# A nanobody against MutS: reading the interface through its mutations

A glutamate projects from a helix of the DNA mismatch repair protein MutS from Bacteroidota, with acidic neighbours on either side and a strand running nearby. This is the surface that a 126-residue nanobody approaches. All structures and binding outcomes here are computed, and none comes from an assay.

Target sequence, possibly a single domain: MAKLKLDLHEIFNKSKELERSLNEIFQEAIDCKIDTIEIIHGKGTGQLKKRVLRFLQQPDIKNKYHRIDKDSKNFGRLFVYFKF

Starting nanobody: QVQLQESGGGLVQAGGSLTLSCAVSGLTDSKNVMGWFRQAPGKEREFVAAIGPSGRNAYYTDSVKGRFTISRDNAKNTVFLQMNSLKPEDTAVYYCAATDYYSVIGRARESNYDYWGQGTQVTVSS

This is the structural model for those sequences.
């Protein structure tokens, strides 16, 4: 099973770069039919996680993936699964 | 099992062009971020360029923007670095590298790359 890993922990107050990174990795996964994206957002205040979840709930984005797994054992990351 | 093999290095006059190739074996899909790094004598190895798995997203260090182009052919598992308008300061050993890690900020950090080639010498004479 192929997987891409996106580590966002170095993105502080850079909302445009966050959105660009998320769009780029979605484009990469879909173009290459990669089944899984691991998004590492960190634990911090939860603001980065909240912004990632908001991105994933957009209708245009939600229609592209199958499901999300909020890792209950590691709250600093989540997984997006595709069904090709 | 993963092997990266650079080729295409050599001696070239300033203002000239050269194309580096990196043959990838042991990676049978296009899921890897590929990069080029270089190391001049007495200097630390530095980032040159990186390209995402699809070949659509490319990134460059400032000193090579407009002169170098990274590309990939996923059917041949090969990565290229087209170097134009070469300058003596481009003289270095050039390394191909690969990683499954994708990050806009971390793409230039050599510690994020898991697989490395042996390097190919590029020498630009004045």
């Amino acid at each position: 099973m192929a997987k891409l890993k996106l580590d966002l922990h170095e993105i502080f107050n850079k909302s445009k770069e966050l959105e660009r990174s998320l769009n780029e990795i979605f484009q990469e996964a879909i173009d290459c039919k990669i089944d899984t994206i691991e998004i590492i957002h960190g634990k911090g205040t939860g603001q980065l996680k909240k912004r990632v979840l908001r991105f994933l709930q957009q209708p245009d984005i939600k229609n592209k993936y199958h499901r999300i797994d909020k890792d209950s054992k590691n709250f600093g990351r989540l997984f997006v699964y595709f069904k090709f | 099992q993963v092997q990266l093999q650079e080729s295409g290095g050599g001696l070239v006059q300033a203002g000239g062009s050269l194309t580096l190739s990196c043959a990838v074996s042991g990676l049978t899909d296009s899921k890897n971020v590929m990069g080029w790094f270089r190391q001049a004598p007495g200097k630390e190895r530095e980032f040159v360029a990186a390209i995402g798995p699809s070949g659509r997203n490319a990134y460059y260090t400032d000193s090579v923007k407009g002169r170098f182009t990274i590309s990939r052919d996923n059917a041949k598992n090969t990565v290229f670095l087209q170097m134009n308008s070469l300058k003596p300061e481009d003289t270095a050993v050039y390394y191909c590298a690969a990683t499954d890690y994708y990050s806009v900020i971390g793409r230039a950090r050599e510690s994020n790359y898991d697989y490395w080639g042996q390097g190919t010498q590029v020498t630009v004479s004045s």

Numbering is sequential along each chain. The glutamate is target E28, which the nanobody meets with CDR2, while CDR3 pairs with the strand at target K5. Each trial mutates the current lead, initially the starting nanobody.

## Trial 1: A58P, Y101P, Y102D and R109S

With these mutations, the nanobody is predicted to bind far more loosely, and no reliable pose emerges. In the lead, CDR2's A58 makes no lasting contact, but in CDR3, Y101 lies against target K5 and D7, Y102 against E24, I25 and E28, and R109 pairs with E10. Aspartate facing glutamates is one plausible cost among several.

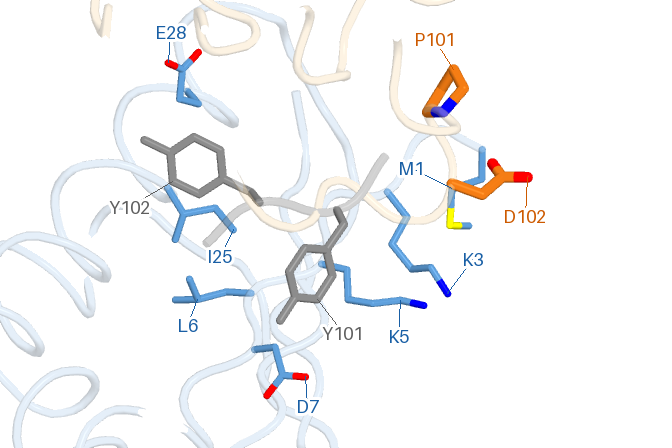
Y102D and Y101P overlaid on the earlier pose near target K5, D7, I25 and E28, with old side chains gray, new ones orange and target residues blue. Throughout, dashed lines are the polar contacts of just the one model drawn; the discussion ignores those that don't recur across predictions.

## Trial 2: G52R and Y59V

Next to the current lead, this CDR2 variant is expected to bind worse. G52 only grazes target E28, while Y59 hydrogen-bonds to E24, which valine's side chain cannot do. The pose becomes uncertain, and either mutation could be responsible.

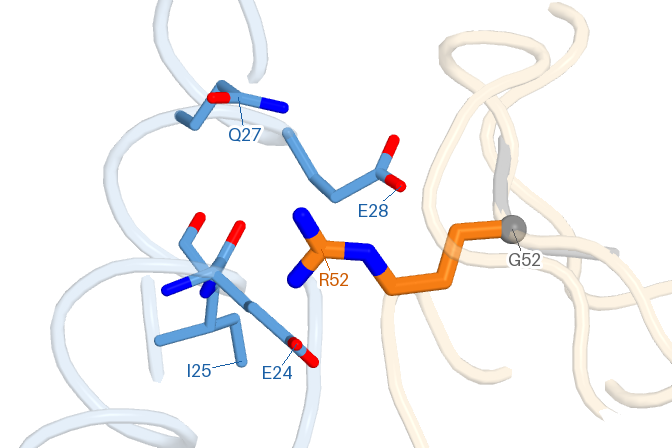
G52R overlaid on the earlier pose near target E24, I25, Q27 and E28.

## Trial 3: R109E

Predicted engagement with the target fades, leaving no dependable pose. The mutation replaces CDR3's salt bridge to target E10 with a pair of like charges, so lost attraction and added repulsion may both contribute.

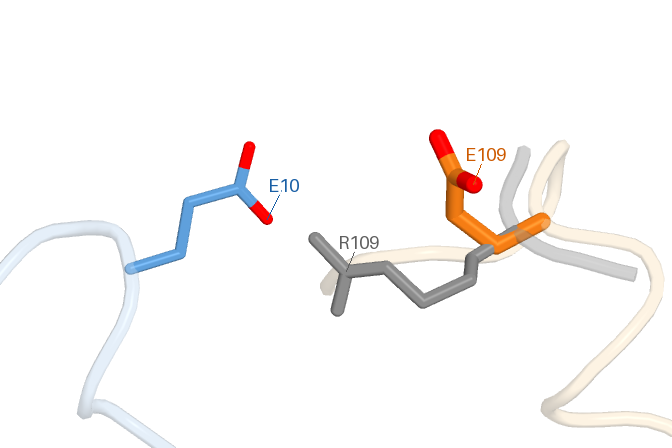
R109E beside target E10.

## Trial 4: D29L and K31S

This CDR1 pair is predicted to tighten binding and becomes the current lead. Position 29 loses a faint contact with target A2, and serine only brushes A2 and I34, where lysine rested. Elsewhere, binder P53 gains contact with target I34, and binder D100 forms a backbone hydrogen bond with target K5. A less bulky CDR1 may let the other loops settle closer.

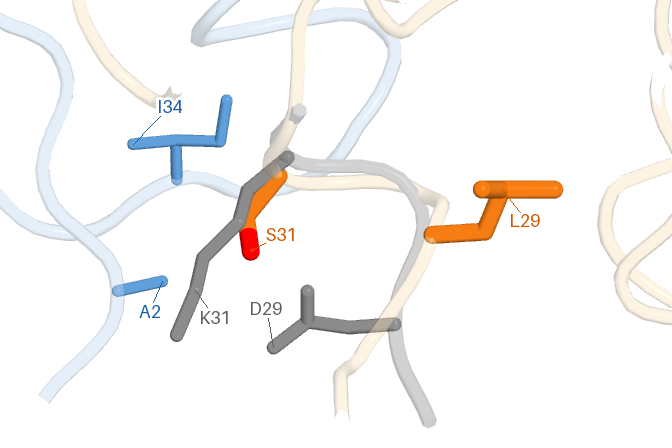
K31S and D29L near target A2 and I34.

## Trial 5: G52F and R109P

Compared with the current lead, the modelled variant binds worse. F52 fits against target E28, but proline gives up the E10 salt bridge. Binder Y102 gains contacts with target L6 and D7 while losing E24. The new contacts apparently fail to repay the lost ones.

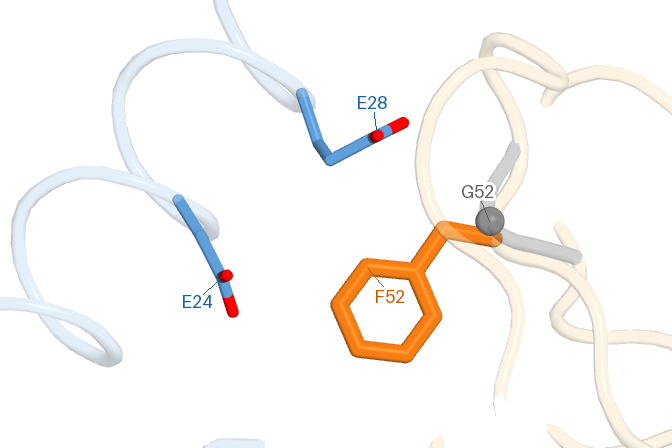
G52F near target E24 and E28.

## Trial 6: Y59A, Y102S, S103Q and R109A

The variant's computed engagement fades sharply, and its placement is uncertain. Together the mutations remove both tyrosine hydrogen bonds to target E24, the ring against I25 and E28, and the E10 salt bridge. Binder S103 had only skimmed E10. The individual costs cannot be separated.

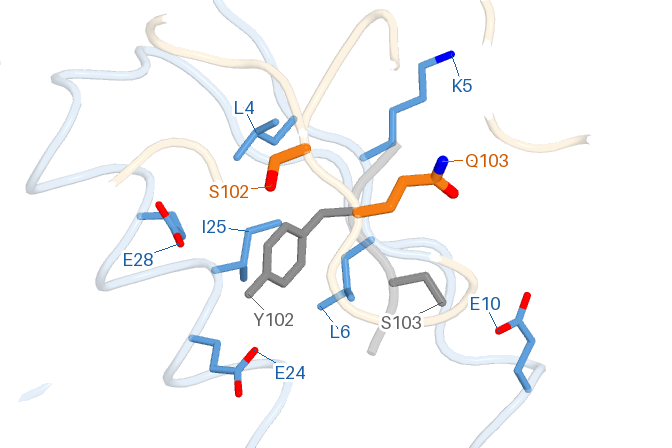
Y102S and S103Q overlaid on the earlier pose near target K5, E10, E24, I25 and E28.

## Trial 7: R56Q

With R56Q, predicted binding is far looser, with no credible pose. This CDR2 arginine lies along target Q27 and forms a salt bridge with target D31. Glutamine remains polar but is shorter and neutral, suggesting that charge and reach matter here.

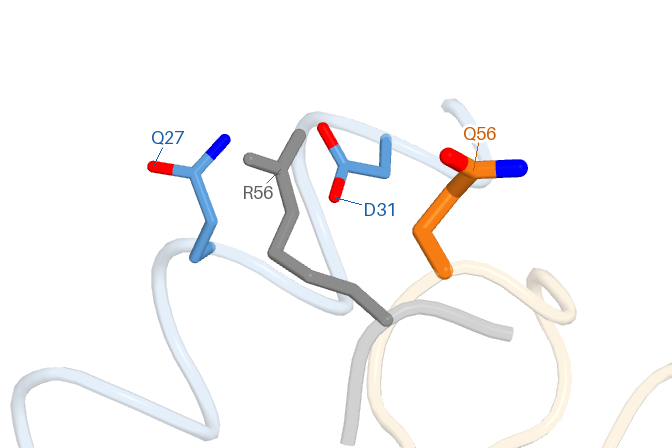
R56Q near target Q27 and D31.

## Trial 8: S54V

Next to the current lead, S54V is predicted to bind much worse, and the pose is unresolved. This CDR2 serine hydrogen-bonds to target E28 through both backbone and side chain. Valine probably removes the hydroxyl bond while crowding the carboxylate with a branched, nonpolar group.

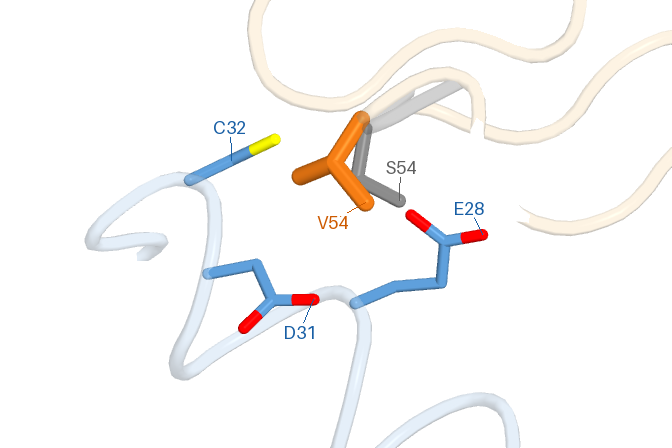
S54V overlaid on the earlier pose near target E28, D31 and C32.

## Trial 9: G52Y and P53V

Modelled engagement falls steeply, without a trustworthy pose. Binder P53 nestles against target L4, E28 and I34, and its ring restrains CDR2. Valine may loosen that shape, although the bulky tyrosine next door could also be the cause.

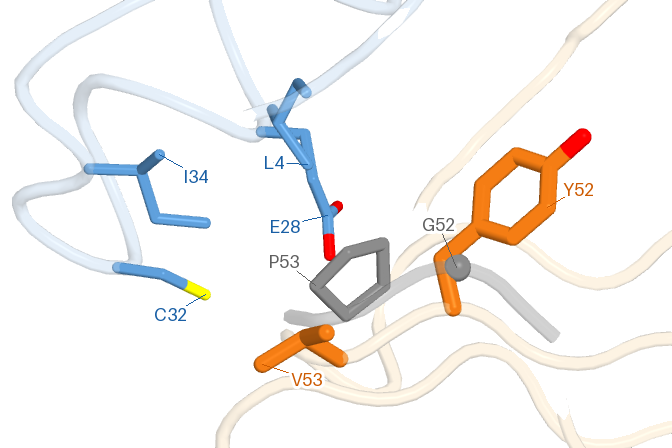
P53V and G52Y near target L4, E28, C32 and I34.

## Trial 10: S31R and D100S

The nanobody is predicted to bind about as tightly as the current lead, which is retained. Binder R31 rests on target A2, while V104 loses target S21. S100 keeps the bond to target K5, as a backbone interaction can when the side chain changes. A long residue at binder position 31 is thus tolerated, so bulk alone seems an incomplete explanation for trial 4.

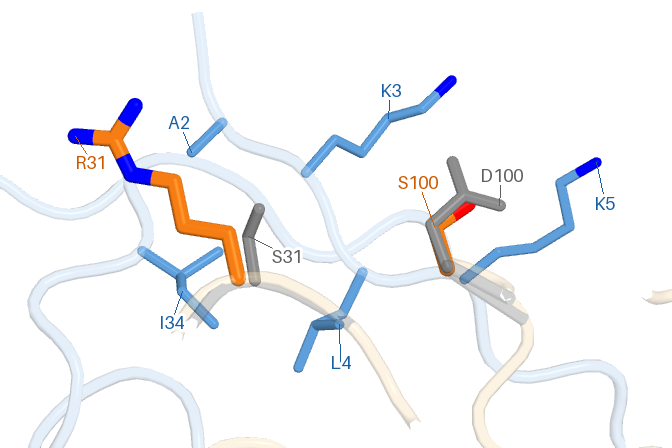
S31R and D100S near target A2, K3, K5 and I34.

## Trial 11: V104P

Against the current lead, V104P is predicted to bind far better, and it takes over. In CDR3, valine touches target S21, whereas proline also reaches I11 and E17. Binder S103 gains contact with target L6 and a hydrogen bond to the D7 backbone, although Y101 lets go of D7. Proline plausibly holds the loop in a shape that fits between strand and helix.

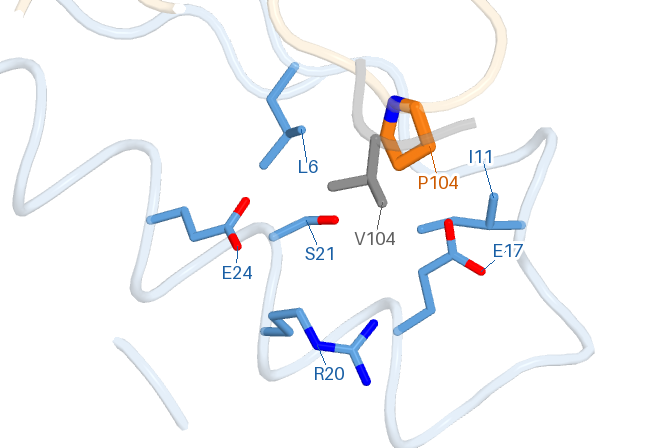
V104P among target L6, I11, E17 and S21.

## Trial 12: Y101Q and P104F

Engagement is expected to weaken greatly. Q101 scarcely reaches target K5, against which tyrosine lay. F104 touches target E17 and R20 but leaves I11 and S21, and binder S103 loses target L6. Either the missing aromatic face or the missing proline could unsettle CDR3.

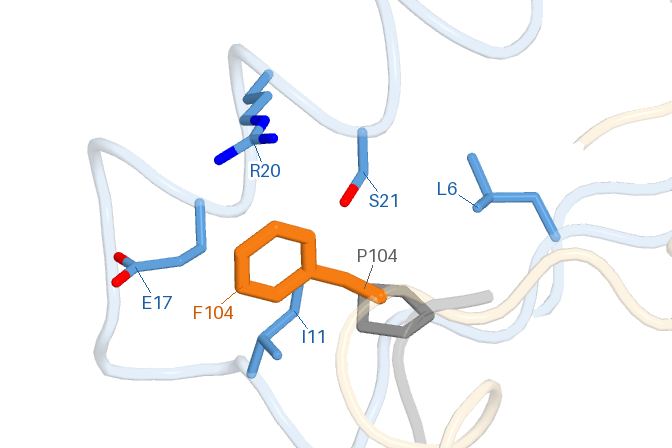
P104F near target I11, E17, R20 and S21.

## Trial 13: S31D, S54D, Y102W and P104A

This combination is predicted to bind far more loosely, with no settled pose. Binder D54 would face the like charge of target E28, W102 needs more room against the helix, and A104 lacks proline's restraint. Position 31 had only glancing contacts. No single cause is isolated.

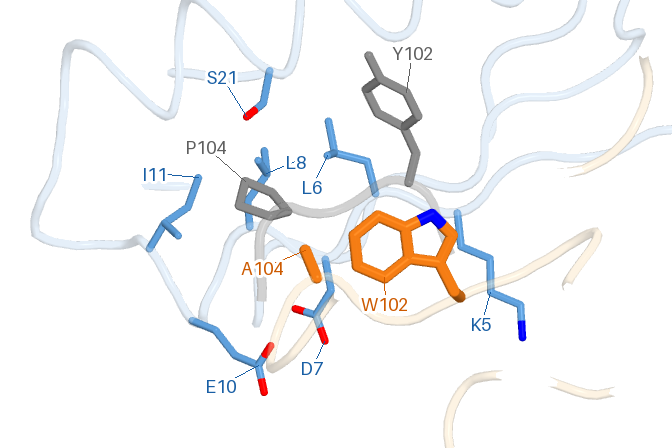
Y102W and P104A overlaid on the earlier pose near target K5, L6, I11 and S21.

## Trial 14: N32Y, D100T, Y102M and I105P

Next to the current lead, this variant is computed to bind better and is carried forward. T100 and M102 preserve the backbone bonds to target K5. Methionine loses tyrosine's hydrogen bond to target E24 but still covers E24, I25 and E28.

Binder position 32 makes no persistent contact before or after, P105 relinquishes target E10 and I11, and S103 leaves the strand. Meanwhile, binder S54, N57 and Y59 gain contacts along the helix. Better CDR2 seating may explain the gain, but no one mutation can be credited.

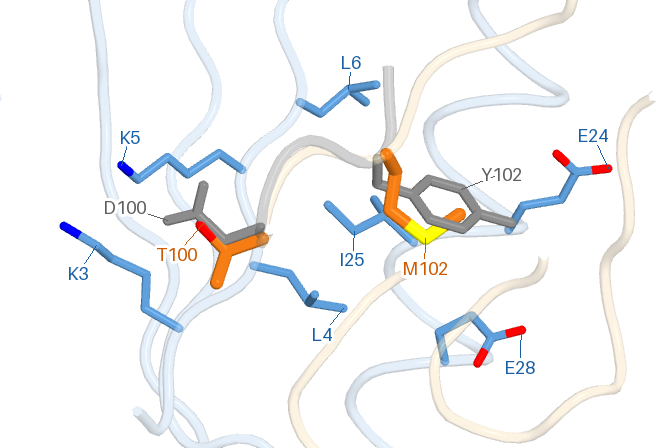
Y102M and D100T near target K5, E24, I25 and E28.

## Trial 15: Y59I and R107F

Predicted engagement weakens. Y59 had hydrogen-bonded to target E24, while CDR3's R107 had bonded to the E10 backbone, touched I11 and formed a salt bridge with E17. Neither replacement keeps a stable contact, suggesting that hydrophobic bulk serves these polar partners poorly.

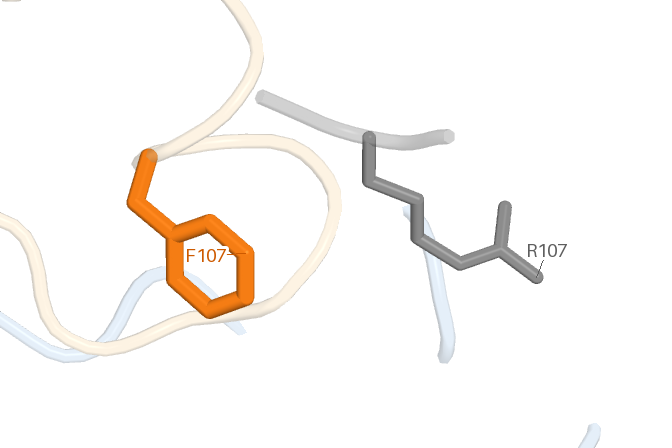
R107F with the old binder overlaid on the new pose and no target residue close enough to draw.

## Trial 16: G55A

With G55A, predicted binding is about as tight as before, and the lead is unchanged. Both residues merely brush target E28, and binder S54 gains a hydrogen bond to target D31. CDR2 appears to accept the methyl group without net benefit.

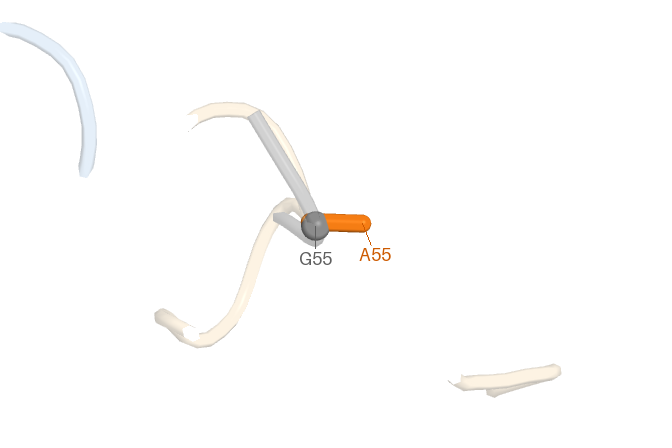
G55A, with no target residue close enough to draw.

## The resulting nanobody

The best design comes from trial 14 and carries D29L, K31S, N32Y, D100T, Y102M, V104P and I105P. It is predicted to bind far better than the start, with a confidently modelled interface.

Final sequence: QVQLQESGGGLVQAGGSLTLSCAVSGLTLSSYVMGWFRQAPGKEREFVAAIGPSGRNAYYTDSVKGRFTISRDNAKNTVFLQMNSLKPEDTAVYYCAATTYMSPPGRARESNYDYWGQGTQVTVSS

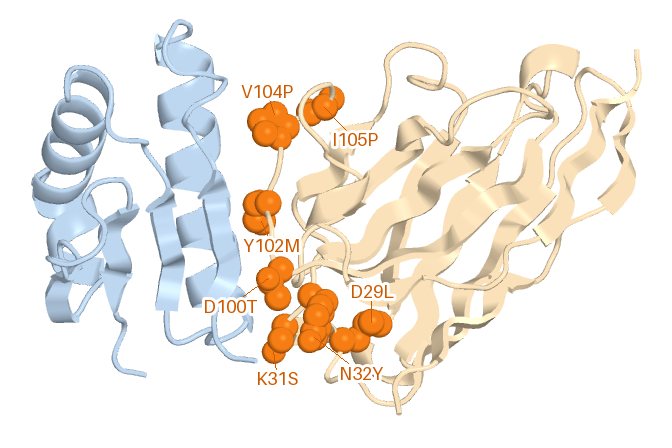
The final complex, with the target pale blue, the binder pale orange and side chains that differ from the start as orange spheres.

## What this target wants

Along the acidic helix, the predictions favor a CDR2 rich in hydrogen-bond donors: S54 and N57 for target E28, R56 for target D31, and Y59 for target E24. Beside them, binder P53 covers target L4, C32 and I34.

In CDR3, they favor backbone pairing from positions 100 and 102 to target K5, with Y101 lying alongside. Tyrosine or methionine at 102 can cover target I25 and its neighbours. Proline at 104 gives the clearest single predicted gain, perhaps through loop shape, while R107 and R109 complement target E17 and E10.

The predictions disfavor neutralizing R56, reversing the charge of R109 or replacing S54 with valine. Large residues at binder position 52 and nonpolar replacements at 59 and 107 also fare poorly, though only combinations test them.